Student: The target is general secretion pathway protein H from Chromatiaceae: MSASQLSEEYTYATSLAESKLATIGTETLYLEGVNEGEFDEKYHWRTTVILYEQLDPTQGLNGGVNNQAGLIPVLYKIKVEVFWKSTYKKRIVTLNTFRLGSI

The starting binder is a nanobody: QVQLVETGGGLVQPGGSLRLSCTASGFTLSFFDMNWVRQAPGKGLEWLSSIDDDDGSTTYADSVKGRFTISRDNAKNTLYLQMNSLQPDDTAVYFCARQKWDYDYDRFDYWGQGTQVTVSS

The two are predicted to dock like this:
Amino acid sequence: MSASQLSEEYTYATSLAESKLATIGTETLYLEGVNEGEFDEKYHWRTTVILYEQLDPTQGLNGGVNNQAGLIPVLYKIKVEVFWKSTYKKRIVTLNTFRLGSI
Amino acid sequence: QVQLVETGGGLVQPGGSLRLSCTASGFTLSFFDMNWVRQAPGKGLEWLSSIDDDDGSTTYADSVKGRFTISRDNAKNTLYLQMNSLQPDDTAVYFCARQKWDYDYDRFDYWGQGTQVTVSS
């Protein structure tokens, strides 16, 4: 495999990972856990969603919660992995991010 | 969701045979190296066999070589272990396990619940 072909695979896998990340939390509630799937016969994905921190709604000057009534603000940690096999070895790219949500 | 379910365990007499099945859901079984592992009562885990994701080549632990055969049916997304000439020392819980994509010492990322095999007269 040439260096240019490997670079193209990583660029594509990164774009797949970004696209997968964009779908999390848009169509369903955040659910803690690990999920896997396939984009095609070559590229596979795995997502990990963890409730990272439950934010204190009472923090602030006037009990200053920037929180809607009855909801607790939380910080989710999200990991998206895209993995594939090339001629020479198994490859992976990983994106990590945090997102605000509520419970 | 990734799930592995083993079936086919049971009680068998010494010298007998059993075929274990492991049905995979949530992933394509032939995309990953798949393995059989067992745990005898009071002992650690023992790797038994692997089947390669590319060409289906197989490897075996010396303790089972010649008696056990790993195979898969891609259409049914199912892994098999044919066990012949069973002996009392083969008594264990048998697990199928999926090999991690980028492993070092933690070789497997998903396991089935296991199926009990008991070899006794």
């Amino acid at each position: 495999m040439s260096a240019s072909q490997l670079s193209e695979e990583y660029t594509y896998a990164t774009s797949l990972a970004e696209s997968k990340l964009a779908t999390i939390g848009t169509e369903t509630l955040y659910l803690e856990g690990v999920n896997e799937g396939e984009f095609d016969e070559k590229y596979h994905w795995r997502t990990t969603v963890i409730l990272y921190e439950q934010l204190d709604p009472t923090q602030g000057l006037n009990g200053g919660v920037n929180n809607q009534a009855g909801l607790i603000p939380v910080l989710y940690k999200i990991k998206v992995e895209v993995f594939w096999k090339s001629t020479y070895k198994k490859r992976i790219v990983t994106l990590n991010t945090f997102r605000l949500g509520s419970i | 969701q990734v799930q592995l379910v083993e079936t086919g365990g049971g009680l068998v007499q010494p010298g007998g045979s059993l075929r274990l099945s492991c049905t995979a859901s949530g992933f394509t079984l032939s995309f990953f190296d798949m393995n059989w592992v067992r745990q005898a009562p009071g002992k650690g885990l023992e790797w038994l066999s692997s089947i390669d994701d590319d060409d289906g080549s197989t490897t075996y632990a010396d303790s089972v070589k010649g008696r056990f055969t790993i195979s898969r049916d891609n259409a049914k997304n199912t892994l098999y272990l044919q066990m012949n000439s069973l002996q009392p020392d083969d008594t264990a819980v048998y697990f199928c396990a999926r090999q991690k994509w980028d492993y070092d010492y933690d070789r497997f990322d998903y396991w089935g619940q296991g199926t009990q095999v008991t070899v006794s007269s």

How does it sit on the target?

Tutor: It has no reliable predicted placement. All structures and outcomes here are computed, and no binder has been made or measured. Numbering is sequential along each chain, not an antibody scheme. Each round makes swaps in the best binder so far, the template.

Student: Do Asp54 to Ser and Trp101 to Tyr cost us any binding?

Tutor: Yes, predicted binding falls, so the template stays. These positions lie in the binding loops CDR2 and CDR3, but neither design settles into a pose that could explain the loss.

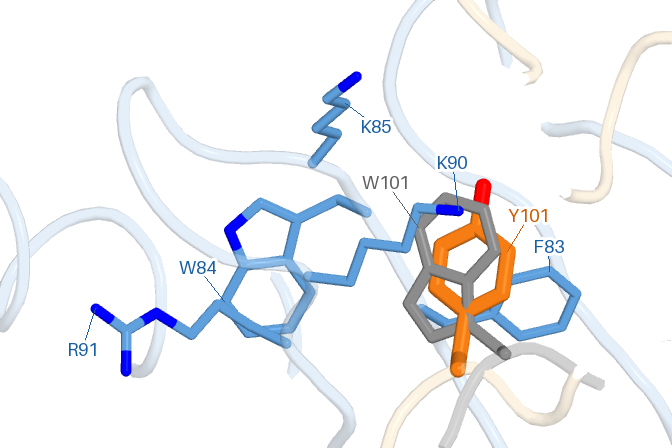
Trp101 to Tyr near target Phe83, Trp84 and Lys90, with the old side chain gray, the new one orange and target residues blue. Each close-up shows one of several predicted models, with close polar atoms joined by dashes; the text counts only contacts that most of the models share.

Student: Would Phe31 to Lys with Asp54 to Gln bind any differently?

Tutor: Yes, more weakly, by prediction, so both are dropped. CDR1 trades a ring for a positive charge and CDR2 loses an acid, but the placement remains too uncertain to interpret.

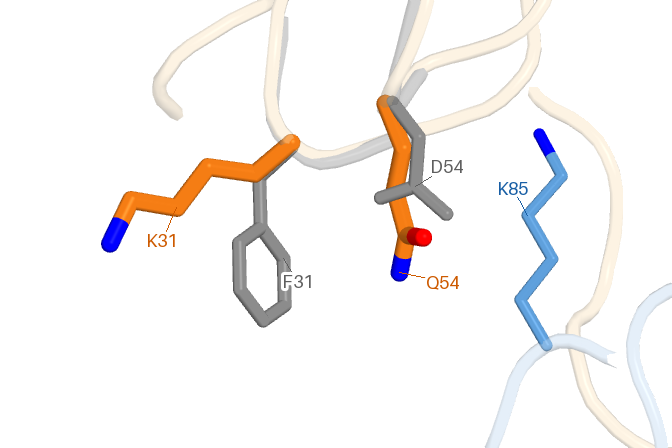
Phe31 to Lys and Asp54 to Gln near target Lys85, with the old binder overlaid on the new pose.

Student: Should I prioritize Asp53 to Gly with Lys100 to Met?

Tutor: Yes, predicted binding rises, and this becomes the template. A credible pose appears, with Gly53 in CDR2 grazing target Lys85 and Met100 in CDR3 making no lasting contact. Shedding two charged side chains may help the loops settle, though neither swap can be credited alone.

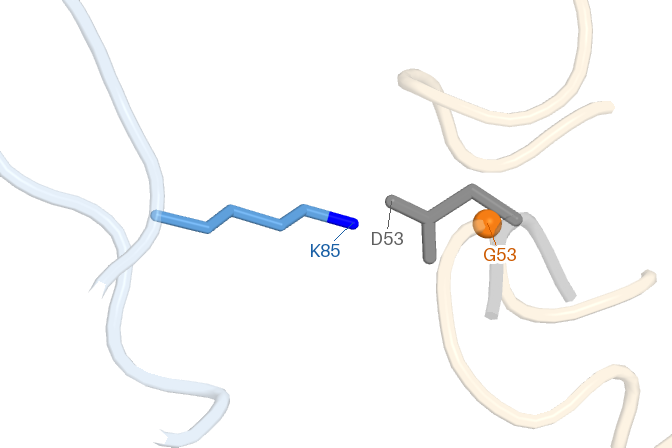
Asp53 to Gly beside target Lys85.

Student: What would you expect from Phe27 to Leu with Arg107 to Tyr?

Tutor: Expect much stronger binding, probably; both carry forward. In CDR1, Phe27 skims target Glu36 and Glu38, and leucine skims only Glu36. In CDR3, Arg107 has no steady partner, whereas tyrosine hydrogen-bonds to target Arg46. The binder's Met100 now rests against target Arg46 and Phe83, and its Asp106 forms a salt bridge with target Lys90. Removing a positive charge near that arginine plausibly lets CDR3 move closer.

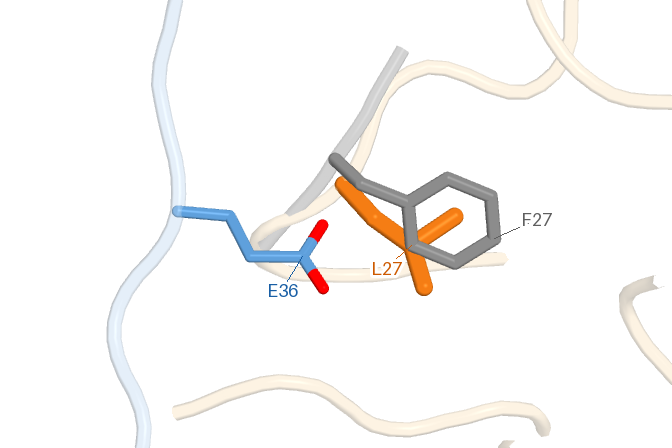
Phe27 to Leu near target Glu36, with the old binder overlaid on the new pose.

Student: How do Phe31 to Pro and Asp54 to Glu affect the favourability of binding?

Tutor: It drops sharply in the prediction, so the template stands. Phe31 lies against target His44, Phe83 and Lys85, and its backbone hydrogen-bonds to that lysine, which also pairs with binder Asp54. The variant has no dependable pose. Proline lacks both an aromatic ring and a backbone NH, making it the likelier culprit.

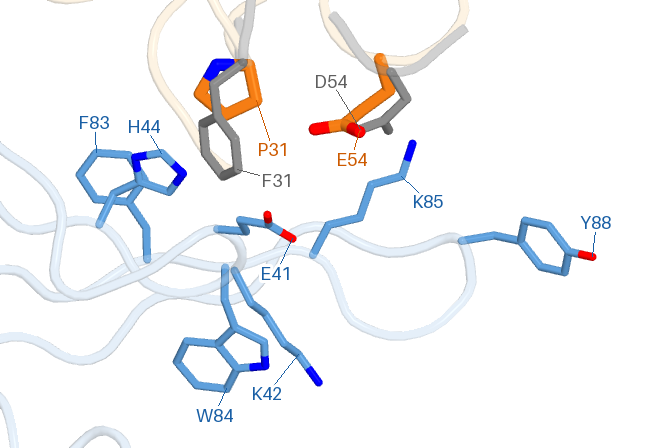
Phe31 to Pro and Asp54 to Glu near target His44, Phe83 and Lys85.

Student: Is Leu27 to Ile with Arg98 to Pro an improvement?

Tutor: No, it is a large predicted regression, and we keep neither. Leu27 only brushes target Glu36, but Arg98 in CDR3 forms a salt bridge with it, despite lying near the like-charged target Arg46. Proline removes that charge and may distort the loop, which could explain why the pose becomes uncertain.

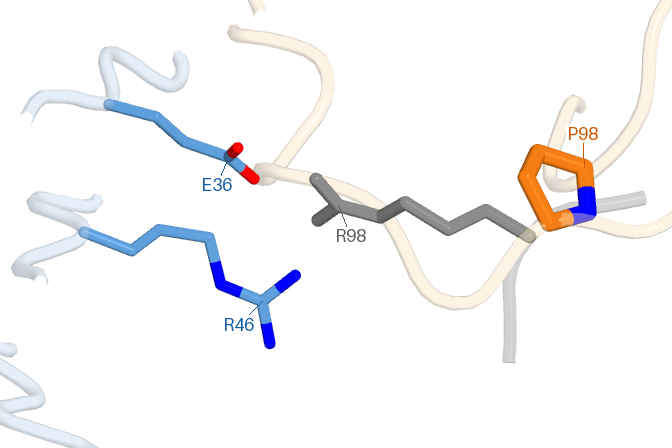
Arg98 to Pro near target Glu36 and Arg46, with the variant overlaid on the earlier pose.

Student: Do we lose anything with Leu29 to Phe and Phe31 to Tyr?

Tutor: No, modelled binding improves, giving a new template. Neither residue at 29 steadily touches the target. Tyr31 keeps the old contacts and adds hydrogen bonds to the backbone of target Lys42 and Lys85, while binder Val2 loses contact with target Glu36. The gain could come from the hydroxyl or from Phe29 shaping CDR1.

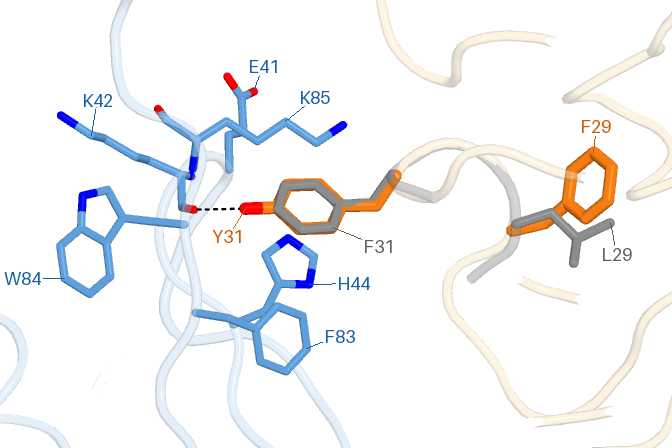
Phe31 to Tyr and Leu29 to Phe, with target Lys42, His44, Phe83 and Lys85.

Student: Would Gln99 to Glu, Tyr103 to Arg and Asp106 to Ser change binding?

Tutor: Yes, it is predicted to strengthen, and all three CDR3 swaps join the template. Positions 99 and 106 lose faint contacts with target Lys90. Tyr103 grazes target Ile92, and arginine grazes Lys89 as well. Binder Val2 regains target Glu36, while binder Trp101 leaves target Ile92. These small shifts don't explain the gain.

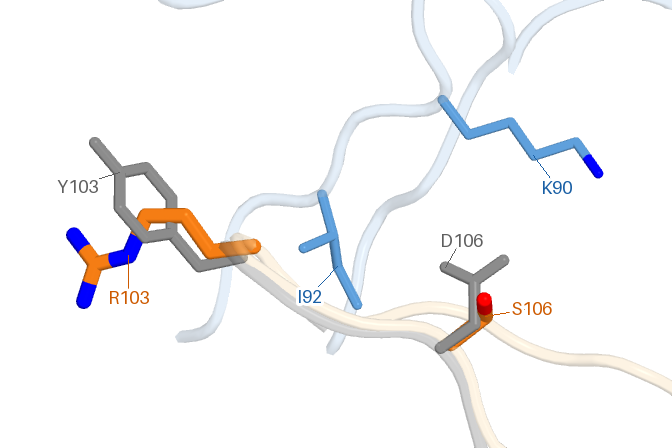
Tyr103 to Arg and Asp106 to Ser near target Lys90 and Ile92.

Student: Is Trp101 to Tyr with Tyr107 to Phe worth prioritizing?

Tutor: No, set it aside; predicted binding falls steeply. Trp101 spreads across target Phe83, Trp84, Lys85, Lys90 and Arg91, hydrogen-bonding to the last one's backbone. Tyrosine offers a smaller ring, and Phe107 lacks the hydroxyl that bonds to target Arg46. Either change might explain why no clear pose remains.

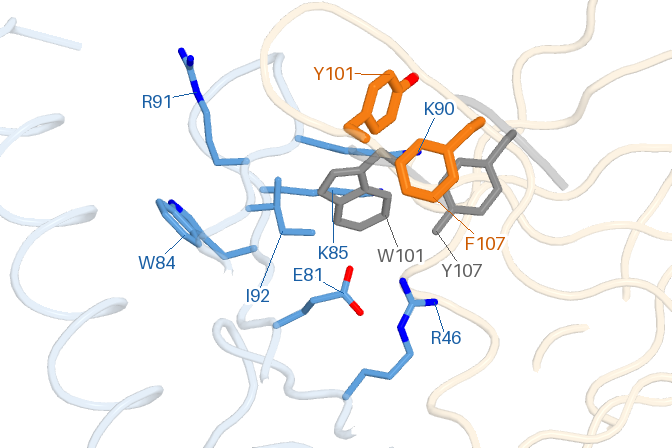
Trp101 to Tyr and Tyr107 to Phe near target Arg46, Lys90 and Arg91.

Student: What should I expect from Asp54 to Glu with Met100 to Phe?

Tutor: Expect weaker binding, likely, so the template holds. Glu54 keeps the salt bridge to target Lys85. Phe100 retains methionine's contacts with target Arg46 and Phe83 and adds Ile92, while binder Trp101 gains target Ile92 but loses Lys85. The rigid ring may displace its neighbour, so an added contact need not help.

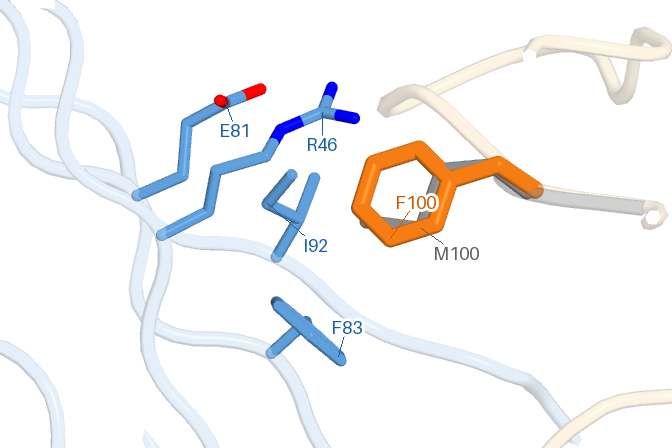
Met100 to Phe near target Arg46, Phe83 and Ile92.

Student: How favourable is binding after Met100 to Gln and Trp101 to Leu?

Tutor: Far less so, as computed, and neither is kept. Both original residues press against target Phe83. Glutamine is more polar than methionine, and leucine lacks tryptophan's broad face and hydrogen-bond donor, which probably accounts for the loss of a defined pose.

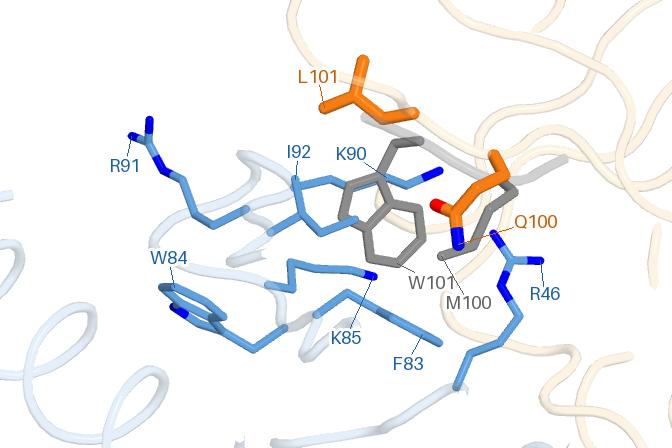
Trp101 to Leu and Met100 to Gln near target Arg46, Phe83 and Arg91.

Student: Does Trp101 to Tyr with Tyr110 to Met improve on the template?

Tutor: No, predicted binding is far worse, so both are discarded. The variant cannot be placed reliably. Tyr110 only skims target Val34 and Glu36, so suspicion falls mainly on losing tryptophan's extensive packing.

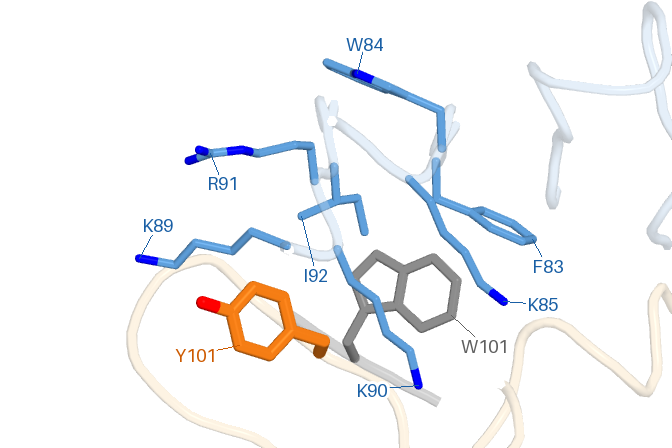
Trp101 to Tyr near target Phe83, Lys90 and Arg91.

Student: Is there a cost to Tyr31 to His with Trp101 to Glu?

Tutor: Yes, a heavy predicted loss, and the template is unchanged. Both original rings lean on target Phe83 and Lys85. Histidine is smaller, and although glutamate might seem suited to the nearby lysines, no trustworthy pose emerges. Charge apparently cannot replace that aromatic surface.

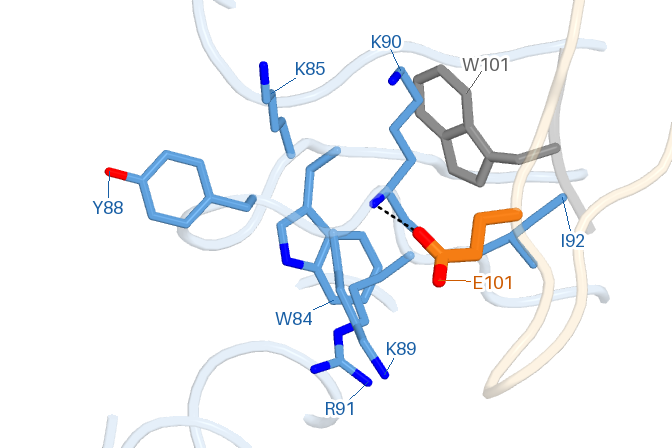
Trp101 to Glu near target Lys85, Lys90 and Arg91.

Student: Would Thr28 to Phe, Phe32 to Val and Tyr110 to Leu bind differently?

Tutor: Yes, far more weakly in the prediction, so none carries forward. In CDR1, Thr28 sits against target His44 and Phe32 against target Phe83, while Tyr110 makes only glancing contact. Crowding at 28 or a gap at 32 could unsettle the pose, which becomes unreliable, but this round cannot separate the causes.

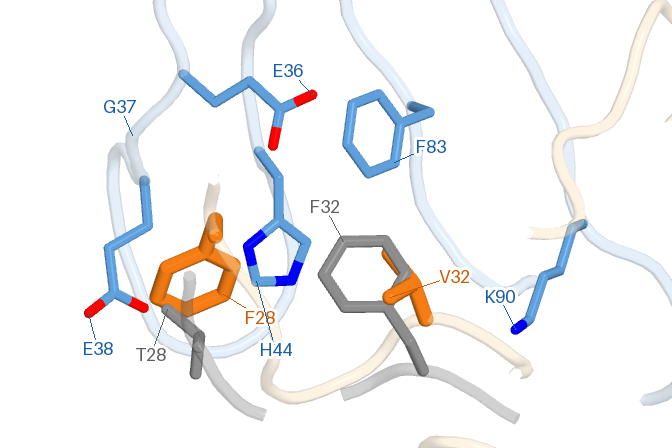
Thr28 to Phe and Phe32 to Val near target Glu38, His44 and Phe83.

Student: Should Tyr31 to Phe with Asp54 to Glu be a priority?

Tutor: Not particularly; predicted binding is about the same, and the template stays. Phe31 loses the bond to target Lys42 but keeps the other contacts, and Glu54 still pairs with target Lys85. Binder Thr28, Glu99 and Trp101 gain contacts with target Glu38, Lys90 and Ile92 respectively, perhaps compensating. The ring at 31 seems to matter more than its hydroxyl.

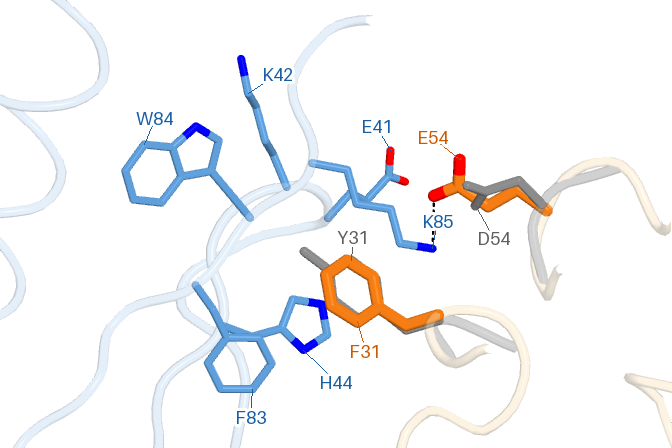
Tyr31 to Phe and Asp54 to Glu near target Lys42, His44 and Lys85.

Student: What would you expect of Tyr31 to Phe, Met100 to Ser and Trp101 to Tyr?

Tutor: Expect much weaker binding, so we retain the template. No convincing pose survives. Since Phe31 appears tolerable, the likelier cause is shrinking the two CDR3 side chains that cover target Arg46, Phe83 and their neighbours.

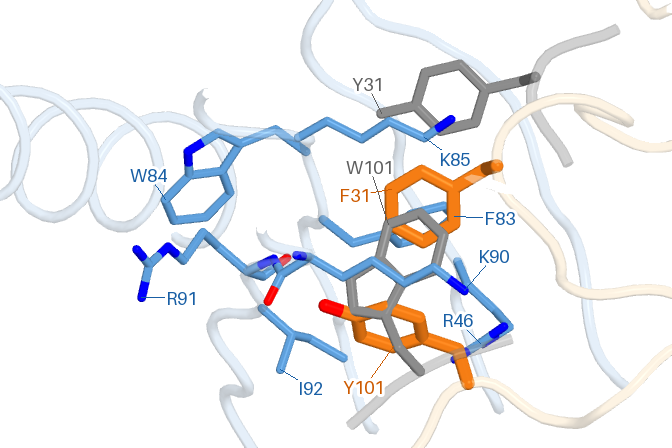
Tyr31 to Phe and Trp101 to Tyr near target Phe83, Lys85 and Arg91.

Student: Which design is best overall?

Tutor: The round eight template, predicted to bind far better than the start. It carries Leu27, Phe29, Tyr31, Gly53, Glu99, Met100, Arg103, Ser106 and Tyr107: QVQLVETGGGLVQPGGSLRLSCTASGLTFSYFDMNWVRQAPGKGLEWLSSIDGDDGSTTYADSVKGRFTISRDNAKNTLYLQMNSLQPDDTAVYFCAREMWDRDYSYFDYWGQGTQVTVSS

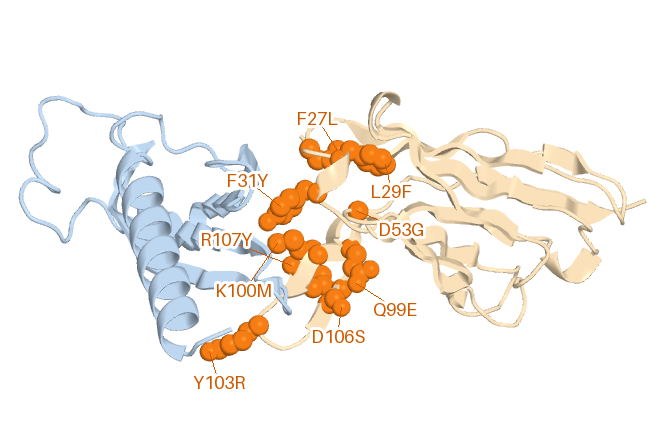
The final complex, with the target pale blue, the binder pale orange and side chains that differ from the start as orange spheres.

Student: So what does this target want from a binder?

Tutor: The predictions favour aromatic and hydrophobic cover over the strands around target Phe83: tryptophan at binder position 101, tyrosine or phenylalanine at 31, phenylalanine at 32 and a flexible methionine at 100.

Around that patch, they favour matching polar partners. Binder Asp33 pairs with target Lys90, an acid at 54 with target Lys85, and binder Arg98 with target Glu36. Binder Tyr107 and Asp109 both engage target Arg46.

Because swaps come in groups, individual roles remain inferences. Still, the predictions argue against proline at 31 or 98, bulk at 28, smaller side chains at 32 or 100 and, most consistently, replacing Trp101.